Designing a nanobody against bacterial 5-hydroxyisourate hydrolase

A loop tryptophan is the most distinctive residue of this site on bacterial 5-hydroxyisourate hydrolase. The site also includes two strand leucines, an arginine and the enzyme's C-terminal tail.

Target sequence: MKRLTTHVLDTAKGKPGSNIKIELYSLQNGRELIKTLTTNSDGRTDEPLLEGDAFNHGQWELVFHVGNYFSETQNTDATMPFLDEIPLRFSISSDAHYHVPLLVSPWSYSTYRGS

Starting nanobody (VHH): QVQLVESGGGLVQAGGSLRLSCAASGNIRRILAAGWYRQTPGSQRELVATIYLRGTAIAGNTNYVDSVKGRFTISGDNAKNTVYLQMSSLKPEDTAVYYCNLAALLRGGPEAYFYWGQGTQVTVSS

Predicted starting complex, target first:
């Protein structure tokens, strides 16, 4: 089933990243905020970022707000964190499940397409 | 289901070396990231080293806590579903239970999950 999903994995603590705000933007006609979600205790969102008629081909951007998460959970600098907003820009070019997770620590991050 | 088997711990004199291994079995397509952690009684578990793995490459993006930089090396081998911690120039303050943690991508789906080992004791005598 065609959809966009994500997952935040805290690689510094070895556990899901919970209570992290995620924003989804469409880049088709400027940068337009489409959806805002927060990760649950499993580091996932309770609903897909895109599904059904909202799933469209084009360029998209996820923005993960990790600064407050690390300051609250790992005692990093709350006013000037090294990583605060992490943007991931990607293209959807087929009707498929796109799973685009974030592996993240206070000093680095990685992503991959799981599907 | 995934199982982690840690090995390589034990008793060693200060200045000595140990190599910890963390072998994963089960329905794993590849290990994406790994970490070694250590814990002493009465303290929180602390990060020692992390690695992001790429394919079968041994060296990936690594990070170390300052107290072990230059002495410990984390590595991994996706062909063997195994992650290692090479420890050299060991000090009494390195005494702890060491745990491995893996972010592993399972066969048959897009999802990765964290798995923890049960720990292996490292004791460094002065």
């Amino acid at each position: 089933m065609k959809r966009l999903t994500t997952h935040v994995l805290d690689t510094a603590k070895g556990k899901p990243g919970s209570n992290i705000k995620i924003e989804l933007y469409s880049l088709q006609n400027g940068r337009e905020l489409i959806k805002t979600l927060t990760t649950n205790s499993d580091g996932r969102t309770d609903e897909p970022l895109l599904e059904g008629d909202a799933f469209n081909h084009g360029q998209w951007e996820l923005v993960f707000h990790v600064g407050n998460y690390f300051s609250e959970t790992q005692n990093t600098d709350a006013t000037m964190p090294f990583l605060d907003e992490i943007p991931l820009r990607f293209s959807i070019s087929s009707d498929a499940h796109y799973h685009v997770p974030l592996l993240v620590s206070p000093w680095s991050y990685s992503t991959y397409r799981g599907s | 289901q995934v199982q982690l088997v840690e090995s390589g711990g034990g008793l060693v004199q200060a200045g000595g070396s140990l190599r910890l291994s963390c072998a994963a079995s089960g329905n794993i397509r590849r290990i994406l990231a790994a970490g070694w952690y250590r814990q002493t009684p009465g303290s929180q578990r602390e990060l020692v080293a992390t690695i992001y793995l790429r394919g079968t490459a041994i060296a990936g993006n690594t990070n170390y806590v300052d107290s072990v930089k230059g002495r410990f090396t984390i590595s991994g081998d996706n062909a063997k579903n195994t992650v290692y911690l090479q420890m050299s120039s060991l000090k009494p303050e390195d005494t702890a239970v060491y745990y491995c943690n893996l972010a592993a991508l399972l066969r048959g789906g897009p999802e990765a999950y964290f798995y923890w080992g049960q720990g292996t004791q490292v004791t460094v005598s002065s």

Numbering runs sequentially along each chain, with no antibody scheme. All structures and binding effects here come from computed models of the complex, not from measurements. Each variant is built on the parent, meaning the best design so far.

1. The mutations are Y113F and F114T. Binder Tyr113 grazes target Arg44, while Phe114 lies against target Leu9, Asp10, Thr11, Gly14 and Lys15. The result is a large loss of predicted affinity, so the parent stays. No reliable pose emerges. A small threonine probably cannot cover what the ring does, though the two mutations are not separated.

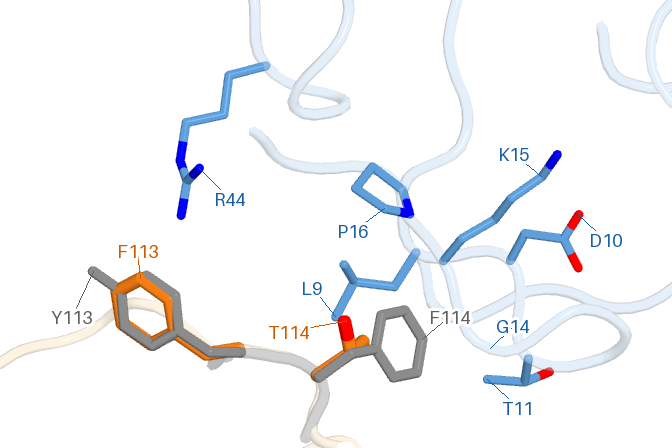
F114T and Y113F near target Leu9, Gly14, Lys15 and Arg44, with old side chains gray, new ones orange and target residues blue. In every panel, a dashed line is a polar contact in that particular model; the text counts only contacts that most of the models share.

2. A33D and F114Y change binder Ala33, which brushes target Thr11 and Leu103, and the same Phe114 ring. Predicted affinity stands far below the parent's, and the binder cannot be placed with confidence. Burying either the new charge or the added hydroxyl could be costly.

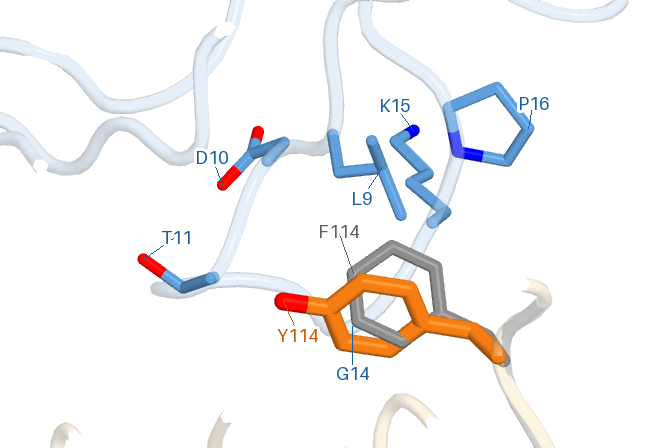
F114Y laid onto the parent's pose, beside target Leu9, Thr11, Gly14 and Lys15.

3. Consider A103L and P110I. Binder Ala103 just reaches target Leu9, and Pro110 rests against target His99, Gly114 and Ser115. Predicted affinity is raised, and both CDR3 mutations carry forward. Binder Leu103 meets target Leu9 and Leu103. Ile110 keeps proline's partners, adds target His97 and makes a backbone hydrogen bond to target Tyr112, while binder Phe114 loses target Asp10. Better hydrophobic filling and the new bond are both plausible contributors.

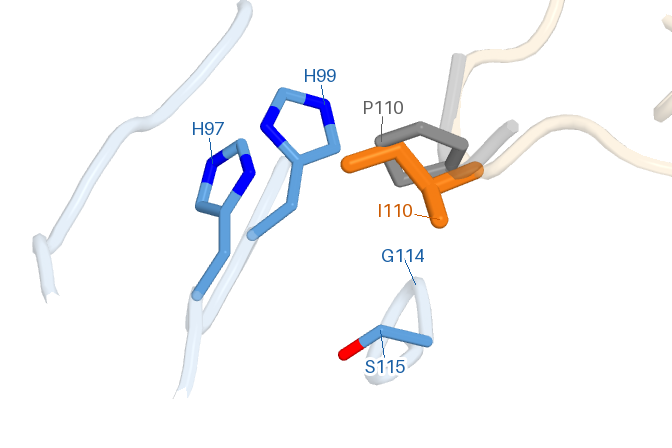
P110I beside target His97, His99, Gly114 and Ser115.

4. The binder is modified through Y52L, L103N and A112L. Its CDR2 Tyr52 lies along target Thr11 and Ser108 to Ser110, hydrogen bonding to Thr11 and to target backbone. Its Leu103 touches both target leucines, and Ala112 has a backbone hydrogen bond to target Tyr112. Modelled affinity falls sharply. Leu52 hardly reaches the target, and Asn103 keeps only target Leu9. Leu112 gains contacts, including backbone bonds to target His7 and Arg44, but these apparently cannot repay the lost packing.

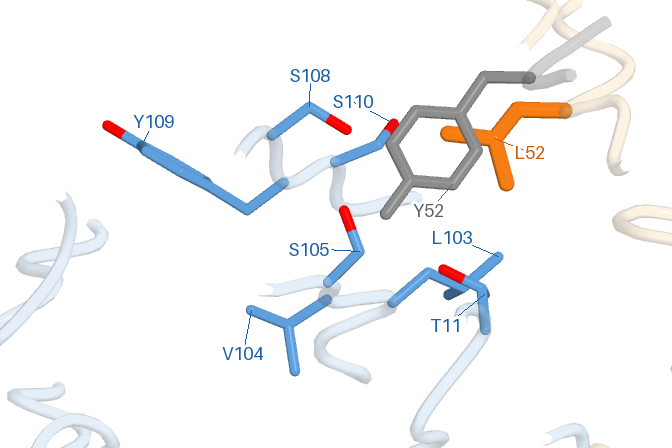
Y52L beside target Thr11, Leu103 and Ser108 to Ser110.

5. L103I, Y113A and F114G alter the binder residues facing the target's leucine pair, Arg44 and the Leu9 to Lys15 stretch, respectively. Set against the parent, this variant is predicted to bind far more weakly. Ile103 still reaches both leucines, but binder Ala113 and Gly114 make no lasting contact. Removing the Phe114 ring is the likeliest cause.

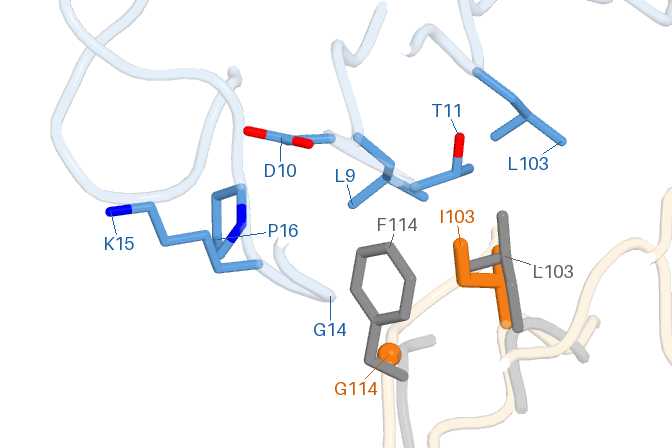
F114G and L103I beside target Leu9, Gly14, Lys15 and Leu103.

6. L32I, L103A and F114T change CDR1 Leu32, which contacts target Leu103 and Tyr112, and the two CDR3 residues sharing target Leu9. In this variant, the binder's computed hold is much weaker. Ile32 keeps both partners, but Ala103 only skims target Leu9, and Thr114 retains Leu9 alone. Shrinking two hydrophobic side chains probably leaves that patch poorly covered.

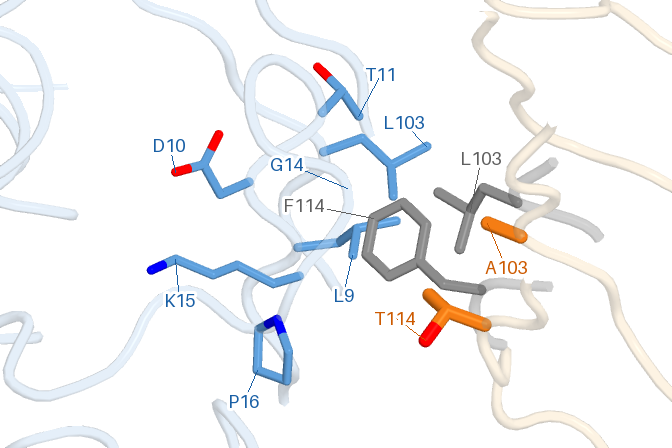
F114T and L103A beside target Leu9, Thr11, Lys15 and Leu103.

7. Y52M and I58V both sit in CDR2. Binder Tyr52 has its hydrogen bonds to target Thr11 and backbone, while Ile58 has no stable partner. The result is a gain in predicted affinity, and this becomes the parent. Met52 lies against target Thr11 and Leu103 without those bonds, and Val58 stays off the interface. Flexible methionine may suit this partly nonpolar surface, although an indirect effect of Val58 is possible.

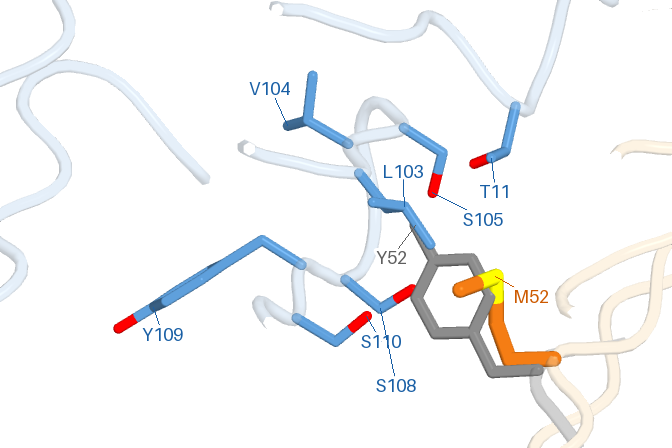
Y52M beside target Thr11, Leu103 and Ser108 to Ser110.

8. L32Q, L103Y and F114M replace the binder's hydrophobic contacts with target Leu103 and Tyr112, the leucine pair, and the Leu9 to Lys15 stretch. Expected affinity stands far below the parent's. Gln32 hydrogen bonds to target Tyr112 and Tyr103 to target His7, while Met114 misses target Asp10 and Thr11. The pose shifts, and framework Leu47 leaves target Trp107. The new bonds seemingly do not compensate for the disturbed fit.

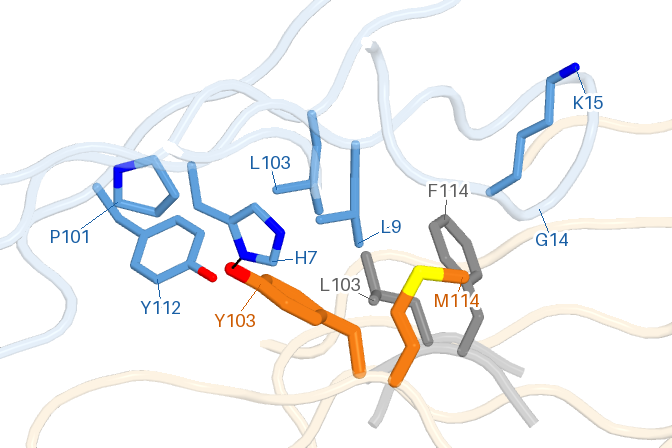
F114M and L103Y beside target His7, Leu9, Lys15 and Leu103.

9. Consider T50W, L103W and F114S. Binder Thr50 lightly touches target Thr11 and Trp107, while Leu103 and Phe114 cover the patch around target Leu9. Predicted affinity is greatly lowered, with no trustworthy pose. Two tryptophans may crowd the interface, and serine probably leaves a gap.

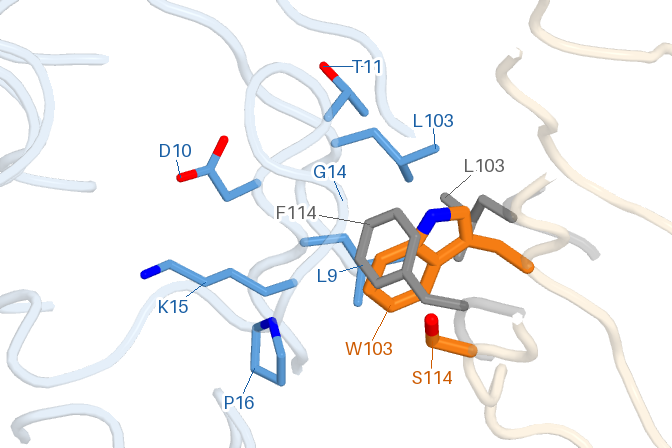
L103W and F114S beside target Leu9, Gly14, Lys15 and Leu103.

10. Through L103E and F114G, the binder changes at the same two positions over target Leu9. Its modelled affinity falls steeply, again without a dependable pose. A carboxylate facing leucines would be expensive to desolvate, and glycine offers nothing in place of the ring.

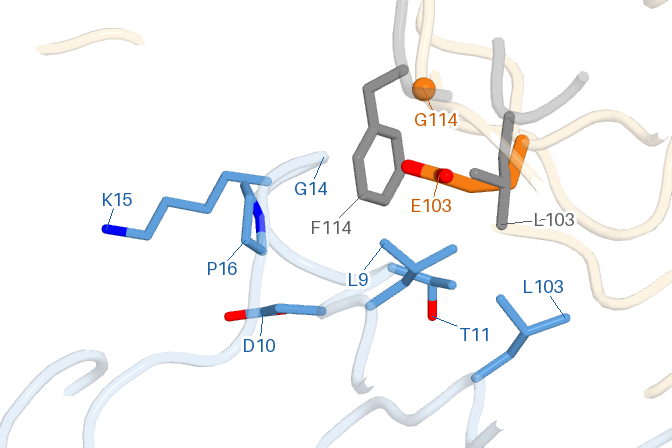
L103E and F114G beside target Leu9, Thr11, Gly14 and Leu103.

11. L32Y, L105P and A112S surround target Tyr112. Binder Leu32 contacts it and target Leu103, while Leu105 and Ala112 only brush it. Against the parent, this is a far weaker predicted binder. Ser112 hydrogen bonds to the tyrosine, but Tyr32 loses target Leu103 and Pro105 has no steady contact. Lost packing or a proline-distorted CDR3 could be responsible.

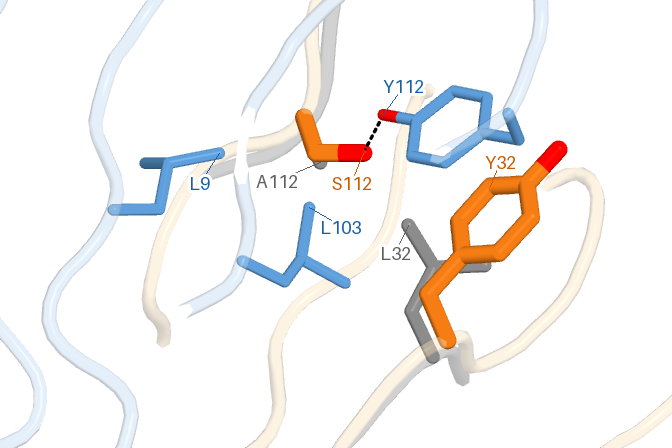
A112S and L32Y beside target Leu9, Leu103 and Tyr112.

12. L32M and L103Y replace two binder leucines that both touch target Leu103. In this variant, the predicted hold is much weaker. Met32 keeps only target Tyr112. Tyr103 adds that tyrosine and a hydrogen bond to target His7, but binder Tyr37 loses target Ala12 and Met52 loses target Thr11. Both Tyr103 variants rearrange the framework contacts, suggesting that this ring is too bulky.

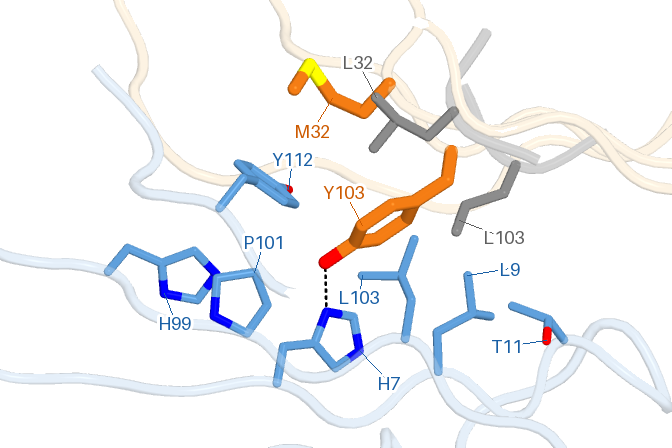
L103Y and L32M beside target His7, Leu9, Leu103 and Tyr112.

13. I28F, G55S and L106G change one residue in each CDR, none in steady contact with the target. Predicted affinity stands above the parent's, and all three carry forward. The new residues also stay off the target. Elsewhere, binder Asn101 gains target Gly14, Leu105 settles against target Tyr112, and Ile110 loses target His97. The contacts do not directly explain the gain, which may reflect altered loop shape.

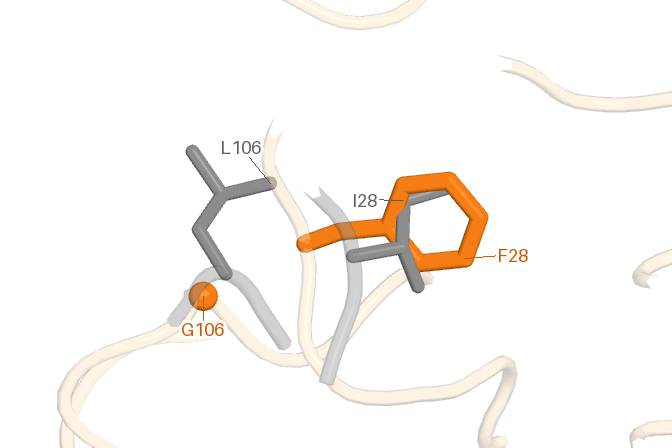
I28F and L106G, with no target residue near enough to draw.

14. The mutations are N101L, L103Q and F114N. Binder Asn101 touches target Gly14, and Leu103 and Phe114 cover the target's Leu9 patch. The result is a large predicted loss. Leu101 keeps Gly14, Gln103 trades target Leu9 for a hydrogen bond to Thr11, and Asn114 makes only glancing contacts. Polar amides appear to be poor substitutes on this patch.

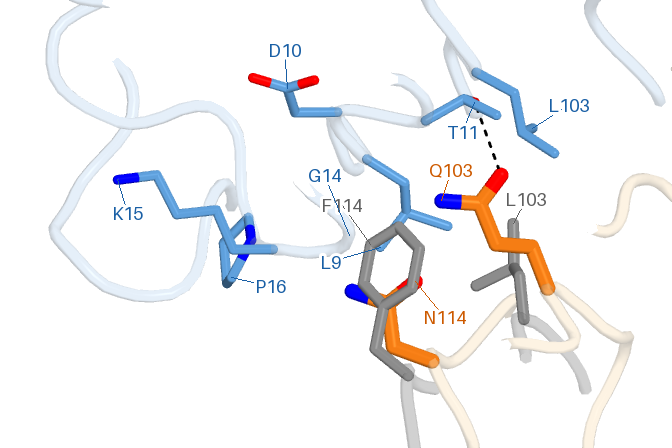
F114N and L103Q beside target Leu9, Thr11, Gly14 and Leu103.

15. Consider M52F, A104I and I110P. Binder Met52 touches target Thr11 and Leu103, Ala104 has no stable partner, and Ile110 meets target His99 and the tail. Predicted affinity is greatly lowered, so the parent stays. Phe52 adds target Ser108 to Ser110, Ile104 stays out of contact, and Pro110 keeps isoleucine's partners, including the backbone bond. Binder Asn101 loses target Gly14, but that hardly explains so large a drop.

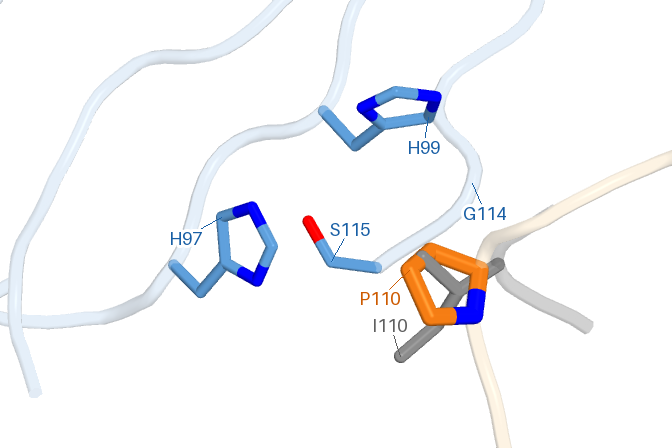
I110P beside target His97, His99, Gly114 and Ser115.

The best design is variant 13, carrying I28F, Y52M, G55S, I58V, A103L, L106G and P110I. Its interface is confidently modelled, and it is predicted to bind far better than the starting nanobody.

Final sequence: QVQLVESGGGLVQAGGSLRLSCAASGNFRRILAAGWYRQTPGSQRELVATIMLRSTAVAGNTNYVDSVKGRFTISGDNAKNTVYLQMSSLKPEDTAVYYCNLLALGRGGIEAYFYWGQGTQVTVSS

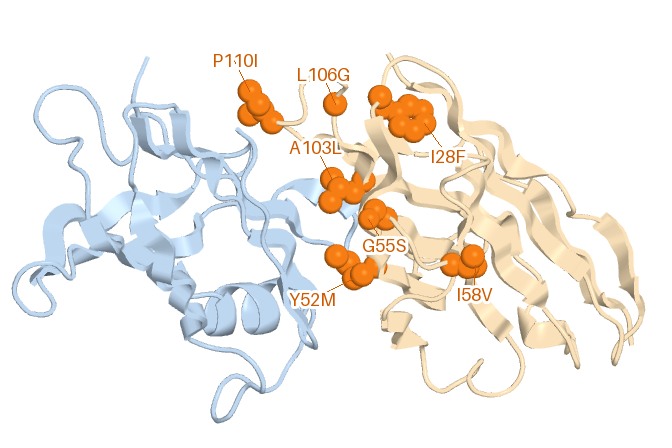
The final complex, with the target pale blue, the binder pale orange and side chains that differ from the start as orange spheres.

The predictions favor closely fitted hydrophobic cover of target Leu9, Leu103 and their surroundings. On the binder, that means phenylalanine at 114, leucine at 103 and 32, and methionine at 52. Every variant replacing Phe114 or either leucine fares far worse, although each also carries other mutations.

Around that core, the favored binder places Ile110 against target His99 and the tail, Leu105 against target Tyr112, and Glu111 in a salt bridge with target Arg44. Its Leu47, Thr50 and Asn63 meet target Trp107, while Tyr37 and Trp116 cover target Ala12 to Gly14. Most of these outer positions are never varied, so their preferences remain open.

The models argue against small or polar replacements at binder 114, and against charged, polar or large aromatic side chains at binder 103. They also disfavor trading nonpolar packing for an extra hydrogen bond.